User: The target is phosphinothricin acetyltransferase, a bacterial enzyme that inactivates the herbicide phosphinothricin by acetylating it. The binder is a 91-residue minibinder.
Target: MEITQRRYPYLVIQESNAIQGFAYAGKFIGRAAYDWSCETTIYLDPAATKCGFGRMLYQELECRLQKMGIRNLYACVATPEKNDEFLTTNSADFHLHLGFSIAGEFHQCGCKFGRWYNMLWMEKRVGNHPEKASPIIPYPELYEKSAVSL
Starting binder: GPDIEDGIDILLKDSRFLRNIIKDLIKFLKKQKGASELLSELEELLEKIEKNDNKLEMYIKKFEKILESNFDDPVDFAMLFSGVSFGEEEE

The two are predicted to dock like this:
């Protein structure tokens, strides 16, 4: 659990004292020019399918990132070159339904466990792009200063 | 209704969720080539956690070490594993 946990939101969704999933953000590229962009990740317990938990988590994550001043979200998803029982398009479809669009795809750029897969980058604009953007507010500073109930 | 909270401390205290992540990864890996050693390590860890979960911080550290030994970059793991959880998500 790296530096990402200290500068960006790491959210957990629970129901009846049972964790159903998590979502978090981290740096994109990691250079100052990219401070208004972040990479996002989500994991859901497979049993947690009927209640829209993924949508709820991502909407809350986006809200908190917007308060920090983040303007762009990026998700990196492995996809199959052909239909594949091992690797589906479900994550890409989920992100599309949340308002992400496809930025690009690197074909058969990765290989693990005897399979070649594509790297699909998806993007979502969550803020405007003015000529001068205010610096981001690191996540710990945002809630320390505001003292706003969540 | 569900609650959404800042989660780092919650994750560190919930052995059930760690077991579920490991179970999902085991299910995924059973269908892969060349994953038998990783699968064996995870099955052994899961058994230890299920037998006695009062050492959760130690088991989290061991899990991280297993992942580091098998994935050079956390993005590789997250990118490949994310598809498992979305197959059951409804819109």
């Amino acid at each position: 659990m790296e530096i990402t946990q200290r500068r960006y939101p790491y959210l957990v969704i629970q129901e009846s004292n049972a964790i159903q999933g998590f979502a978090y953000a981290g740096k994109f590229i990691g250079r100052a020019a990219y401070d208004w962009s972040c990479e996002t990740t989500i994991y859901l317990d497979p049993a947690a399918t009927k209640c829209g938990f993924g949508r709820m988590l991502y909407q809350e994550l986006e809200c908190r990132l917007q308060k920090m001043g983040i303007r762009n979200l990026y998700a990196c998803v492995a996809t199959p070159e052909k239909n594949d029982e091992f690797l589906t398009t479900n994550s890409a479809d989920f992100h599309l339904h949340l308002g992400f669009s496809i930025a690009g795809e690197f074909h058969q750029c990765g290989c693990k466990f005897g399979r070649w897969y594509n790297m699909l980058w998806m993007e979502k604009r969550v803020g405007n792009h003015p000529e001068k953007a205010s610096p981001i507010i690191p996540y710990p500073e945002l809630y320390e200063k505001s003292a706003v109930s969540l | 209704g569900p609650d959404i909270e800042d989660g780092i401390d919650i994750l560190l205290k919930d052995s059930r969720f760690l077991r579920n992540i490991i179970k999902d990864l085991i299910k995924f890996l059973k269908k892969q080539k060349g994953a038998s050693e990783l699968l064996s390590e995870l099955e052994e860890l899961l058994e230890k956690i299920e037998k006695n979960d009062n050492k959760l911080e130690m088991y989290i550290k061991k899990f991280e070490k297993i992942l580091e030994s098998n994935f050079d970059d956390p993005v590789d793991f997250a990118m490949l594993f994310s598809g498992v959880s979305f197959g059951e998500e409804e819109e």
What does the site look like?

Model: It is mostly greasy, with charged residues around it. The binder's first strand, residues 3 to 7, pairs backbone to backbone with the target's Tyr10, Val12 and Gln14. Beside it, binder Ile4 sits among target Leu11, Ile13, Met56 and Leu57. The middle helices cover target Phe113 and Tyr43, and the last helix runs from target Cys76, Val77 and Ala78 to Asn90 and Phe94. Poses and verdicts here are all a structure prediction model's opinion; none was measured at the bench.

User: Trial 1 combines F28A and L29K in helix 2, A35I in a loop and V84L in the last helix. How would that change the binder's engagement with the target?

Model: It is predicted to weaken engagement, so the starting binder remains the working design. Leu29 and Ala35 both rest against target Phe113, while Phe28 and Val84 have little contact. The model settles on no reliable pose for the variant, so its new contacts are unknown. Lysine's charge probably suits Phe113 poorly.

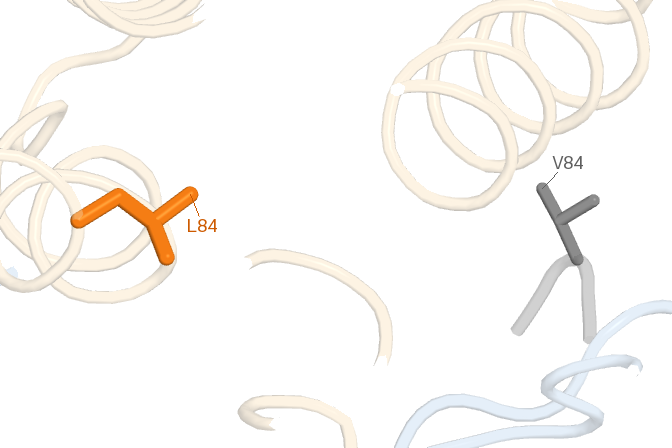
V84L, with the old side chain in gray and the new one in orange, laid onto the earlier design's pose; no target residue, which would be blue, is close enough to be drawn. In every panel, a dashed line is a polar contact in that particular model; the discussion ignores those that don't recur across predictions.

User: Claim: the I10F, D14L, F86L, E88K variant and the working design bind the target about equally. True or false?

Model: False; the variant is predicted to bind far worse, and it is dropped. Ile10 and Asp14, near the binder's start, touch target Ile19. Phe86, late in the last helix, lies against target Ile42, Asn90, Ser91 and Phe94, and Glu88 only grazes Thr49. No trustworthy pose emerges. Losing the aromatic ring at 86 may hurt, but four swaps came together.

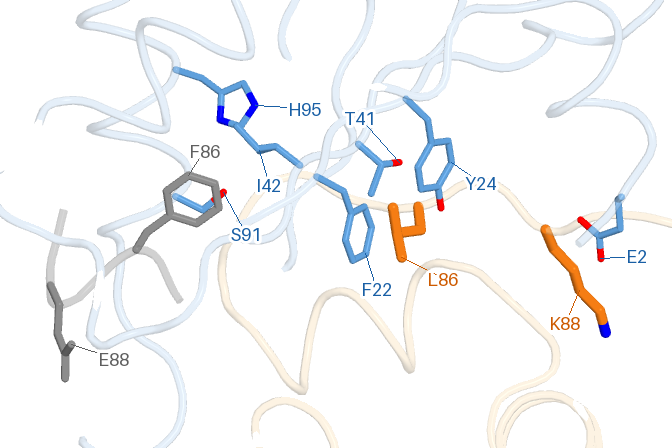
F86L and E88K, laid onto the earlier design's pose, near target Ile42, Ser91 and His95.

User: Next come P2D at the start of the chain, F28P in helix 2, and E89Q and E90I in the tail. Is that something I'd regret ordering, binding-wise?

Model: Probably; binding is predicted to get much worse, and the working design stands. Pro2 sits against target Ile13, Phe53 and Met56, and Glu89 touches Leu44 and Phe94 while its side chain hydrogen-bonds to the backbone of Gly54. The variant's pose is too uncertain to read. Aspartate's charge is likely unwelcome in the greasy spot Pro2 fills.

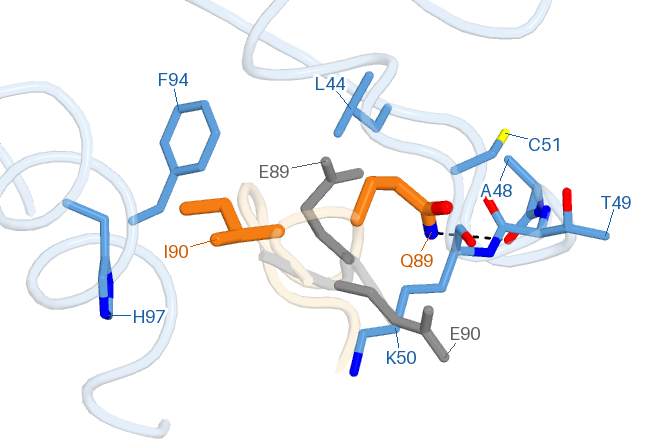
E89Q and E90I near target Leu44, Thr49, Lys50 and Phe94.

User: How would L29R in helix 2 with F81L in the last helix change engagement?

Model: The prediction is weaker engagement, so neither swap is kept. Leu29 covers target Phe113 and Phe81 lies on target Tyr43; what replaces those contacts can't be read from so unsure a pose. Arginine, like lysine in trial 1, would bring charge to Phe113, a plausible part of the loss.

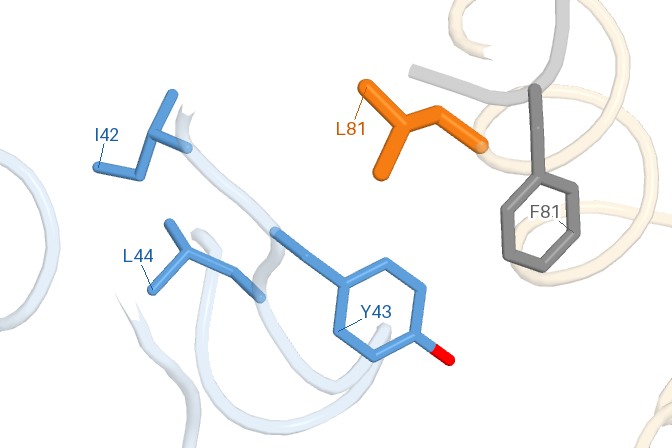
F81L near target Ile42, Tyr43 and Leu44.

User: Claim: the variant with K33I in a loop, N70Y in helix 4 and E91S at the chain's end binds about as well as the working design. True or false?

Model: True, about equally, by prediction; the working design is not replaced. Residue 33 still just brushes target Phe113, and the backbone of residue 70 still hydrogen-bonds to Lys112. Residue 91 shifts its light contact from target Arg55 and His97 to Lys50. Elsewhere, Met79 loses several contacts while Pro74 and Val75 gain some, which may balance out.

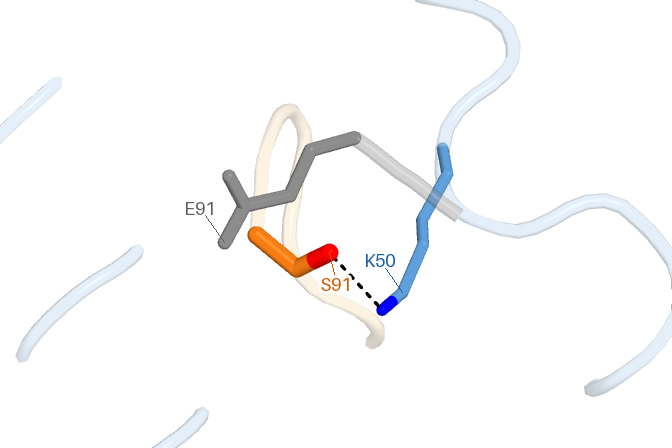
E91S near target Lys50, with the old binder laid onto the new pose.

User: Would I regret D3T in the first strand, plus G87H and E88Y just after the last helix?

Model: Not really; predicted binding is about unchanged, and the working design stays. Residue 3 keeps its backbone pairing with target Gln14, which either side chain allows. His87 still grazes Asn90, and Tyr88 moves its light touch from Thr49 to Leu44 and Asn90.

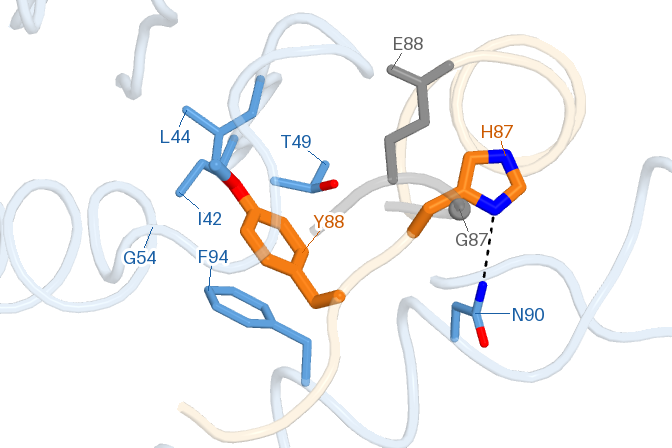
G87H and E88Y near target Leu44, Thr49, Asn90 and Phe94, with the old binder laid onto the new pose.

User: How would G7W, L11V, D14I and E88W together change engagement?

Model: They are predicted to weaken it badly, so none is carried forward. Gly7 pairs by backbone with target Tyr10, Leu11 rests on that same tyrosine, and Asp14 touches Ile19. The new pose isn't reliable enough to show what survives. Tryptophan's bulk at 7 may disturb the strand pairing, though the trial can't isolate it.

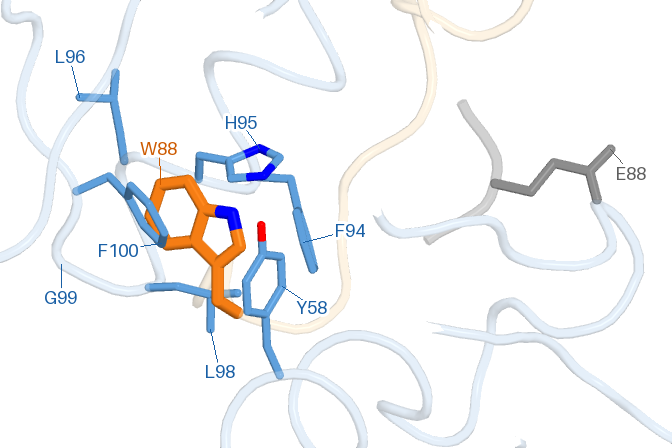
E88W, laid onto the earlier design's pose, near target Tyr58, Phe94, His95 and Phe100.

User: Claim: D3T again, now with D24L in helix 2, G83A in the last helix and E91N at the end, gives a variant that binds about equally. True or false?

Model: False; the variant is predicted to bind better, and it becomes the working design. Thr3 keeps the backbone pairing with target Gln14. Leu24 gives up aspartate's hydrogen bond to Tyr43 but still lies on Pro46, where a greasy side chain plausibly fits. Ala83 and Asn91 make only light contacts. Unswapped Asp9 gains a salt bridge with target Arg6. Which swap matters most is unresolved.

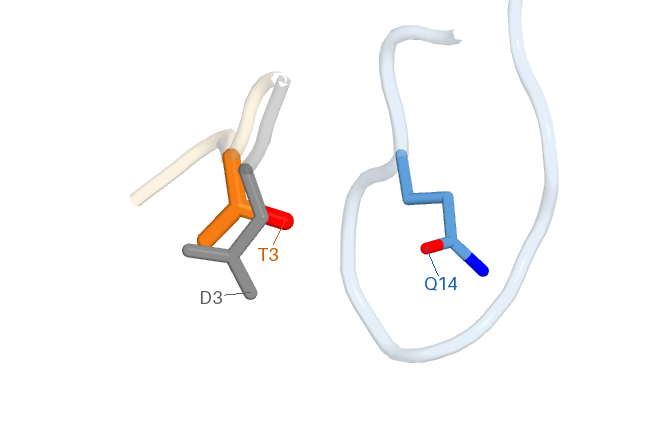
D3T beside target Gln14.

User: On that new base, is E5D in the first strand with F77E, A78L and F86V in the last helix something I'd regret?

Model: Probably; binding is predicted to get worse, and all four are set aside. Asp5 preserves the backbone pairing with target Val12. Glu77, however, loses phenylalanine's contact with target Met1, and Leu78 only grazes Tyr24. Val86 reaches target Ile42 and Phe94 but loses Leu44, Asn90 and Ser91, perhaps because it is smaller than phenylalanine.

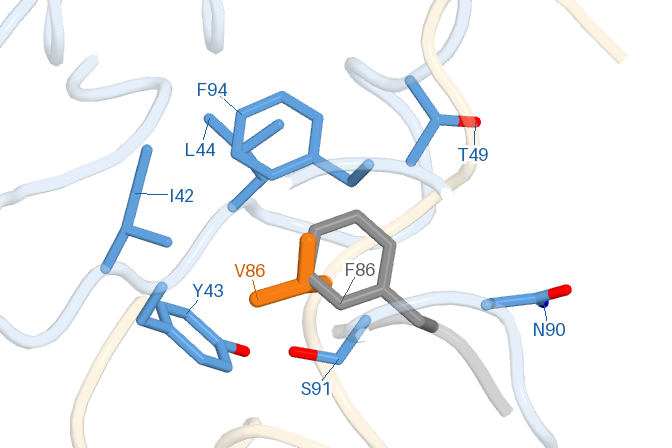
F86V near target Ile42, Leu44, Asn90, Ser91 and Phe94.

User: How would P2Y, I8L, E68F in helix 4 and S85Y in the last helix change engagement?

Model: The prediction is much weaker engagement, so the working design holds. Tyr2 touches the same target residues as proline did, and Phe68 swaps a hydrogen bond to the backbone of Met1 for greasy contact with it. Tyr85 covers target Ile42, Tyr43 and Leu44 but loses serine's hydrogen bond to the backbone of Leu44. That lost polar link may contribute, yet the contacts don't fully explain so large a drop.

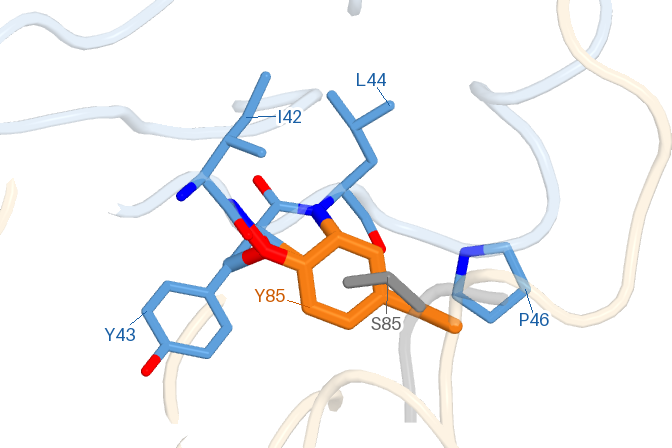
S85Y near target Ile42, Tyr43, Leu44 and Pro46.

User: Claim: I8L and D9E in helix 1 with F28L and L29A in helix 2 leave binding about equal. True or false?

Model: False; the variant is predicted to bind worse and goes no further. Leu8 only skims target Ile3 and Tyr10, where isoleucine touched Thr4, Arg6 and Tyr10. Glu9 loses aspartate's salt bridge with Arg6. Leu28 lets go of the target's Phe86, and Ala29 of Phe113, probably because alanine is too small.

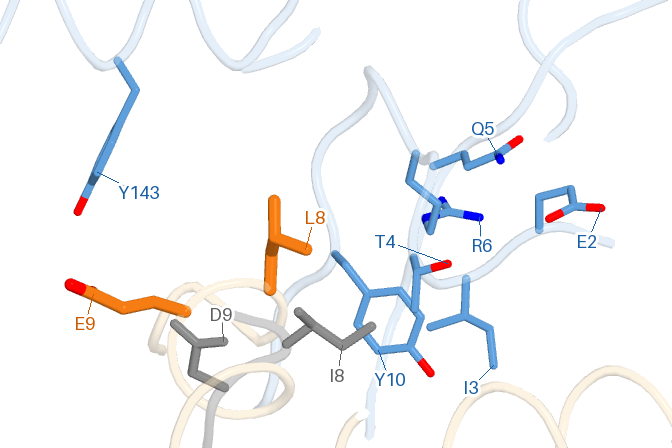
I8L and D9E near target Ile3, Thr4, Arg6 and Tyr10.

User: Would I regret Q32M in a loop, F63W in helix 4 and E89M in the tail?

Model: Probably; predicted binding gets worse, and the working design is unchanged. Met32 keeps target Phe113 and adds the target's Phe86, but loses glutamine's hydrogen bond to Arg115, which methionine's nonpolar side chain can't replace. Trp63 merely brushes Ile3, while Met89 gains Thr49. The Asp9 salt bridge with target Arg6 also disappears.

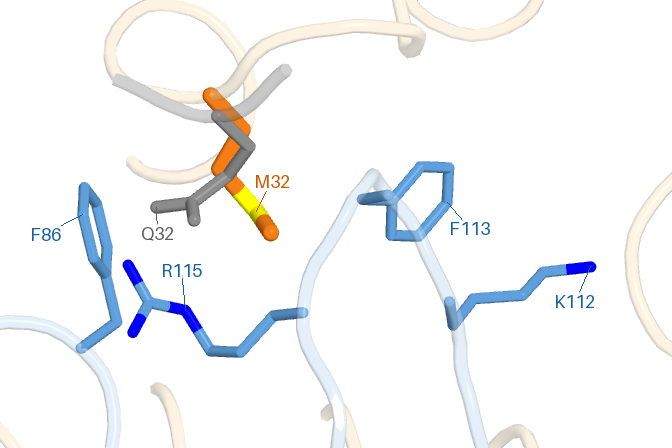
Q32M near target Phe86, Lys112, Phe113 and Arg115.

User: How would I8K in helix 1, with P74E and V84I in the last helix, change engagement?

Model: It is predicted to strengthen engagement, and all three swaps enter the working design. Lys8 touches target Ile3 and Tyr10, and Ile84 keeps valine's contact with Tyr43. Glu74 sits close to the target's Glu39, a like charge that should not help. The Asp9 salt bridge is lost, while Phe28 gains Phe113. These mixed changes don't clearly explain the gain.

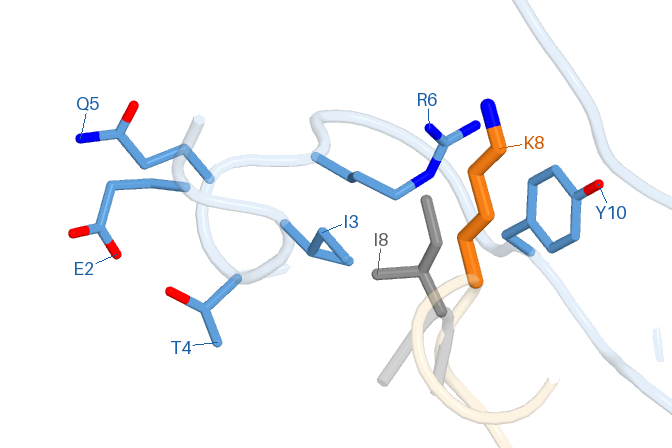
I8K near target Ile3, Thr4, Arg6 and Tyr10.

User: Claim: adding K31F in helix 2 and L38Y in helix 3 leaves binding about equal. True or false?

Model: False; the variant is predicted to bind far worse, and both swaps are rejected. Phe31 still lies on the target's Phe86 but, having no charge, cannot keep lysine's salt bridge with target Glu85. Tyr38 loses leucine's contact with Phe113. Either loss could matter, and the trial doesn't separate them.

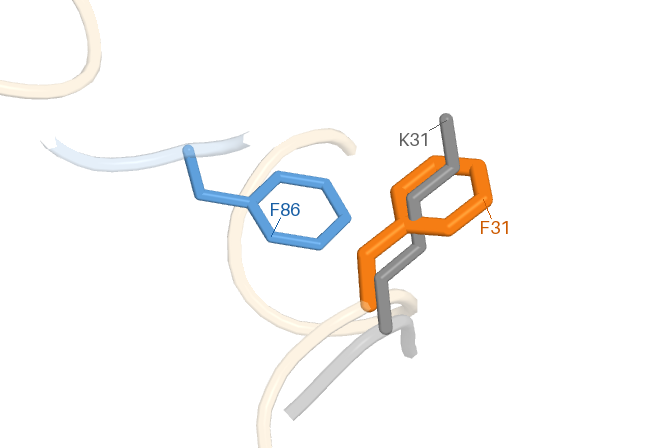
K31F near target Phe86, with the old binder laid onto the new pose.

User: Is G87A with E90N, both in the tail, something I'd regret ordering?

Model: No; it is predicted to improve binding by a large margin, and both swaps join the working design. Ala87 now rests on the target's Phe86, which glycine only grazed, and Asn90 lies against Pro46, where glutamate had no steady contact. Elsewhere, Glu74 gains a hydrogen bond to target Tyr24, and Glu57 one to the backbone of Met1. Alanine's small nonpolar side chain may suit Phe86, but the two swaps aren't separated.

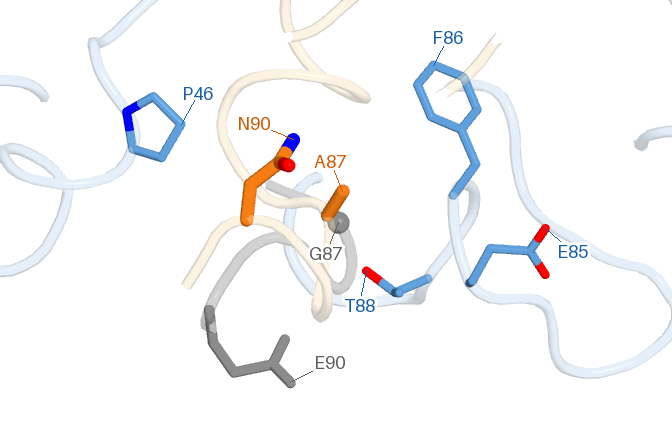
G87A and E90N near target Pro46, Glu85, Phe86 and Thr88.

User: How would N54S in a loop, with D76E and M79A in the last helix, change engagement?

Model: The prediction is far weaker engagement, so the working design stays as it was. Residue 54 touches nothing steadily either way. Glu76 actually gains a salt bridge with target Lys112. Ala79 keeps Cys76, Val77 and Ala78 but loses Tyr117 and Met119, likely because it is so much shorter than methionine. Leu24 also comes off Pro46, and Glu74 loses its bond to Tyr24.

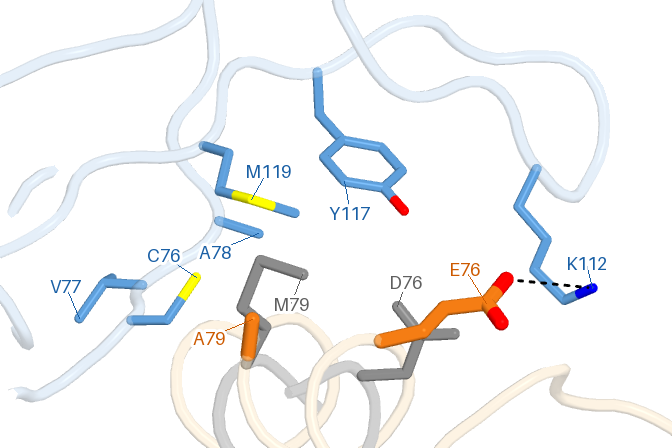
D76E and M79A near target Val77, Ala78, Lys112, Tyr117 and Met119.

User: So which design comes out on top?

Model: The one from the G87A and E90N trial, predicted to bind far better than the start. It carries D3T, I8K, D24L, P74E, G83A, V84I, G87A, E90N and E91N.
Best design: GPTIEDGKDILLKDSRFLRNIIKLLIKFLKKQKGASELLSELEELLEKIEKNDNKLEMYIKKFEKILESNFDDEVDFAMLFSAISFAEENN

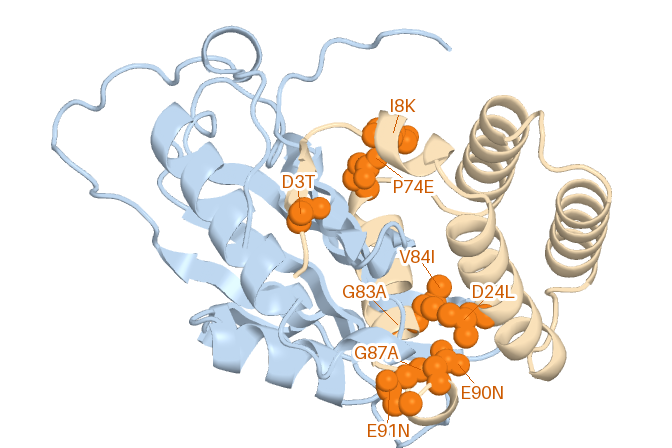
The whole complex, with the target in pale blue, the binder in pale orange and the side chains that differ from the start as orange spheres.

User: What does this target want from a binder, then?

Model: The predictions favor a first strand that pairs with target Tyr10, Val12 and Gln14. Position 3 tolerates aspartate or threonine, since its backbone does the work; Gly7 is best left small. Ile4 fills the greasy pocket beside the strand, and Asp6 pairs with target Arg64.

Against target Phe113, keep leucine at 29 and 38. Lysine, arginine and alanine at 29, and tyrosine at 38, all appeared in losing trials, though always with other swaps. Lys31 suits the acidic Glu85 nearby, and a greasy residue at 24 suits Pro46.

On the last helix, keep a long, greasy Met79 and an aromatic Phe86; leucine and valine at 86 both came in losing sets. Ser85 is worth keeping for its hydrogen bond to the backbone of Leu44. In the tail, alanine at 87 and asparagine at 90 look favorable as a pair.

Avoid charge facing Phe113, shortened side chains at 79 and 86, and bulk at 7. Position 8 is less settled: lysine came with a gain and leucine with two losses, but never alone. Most swaps were tested in groups, so single-swap variants would be the best next check.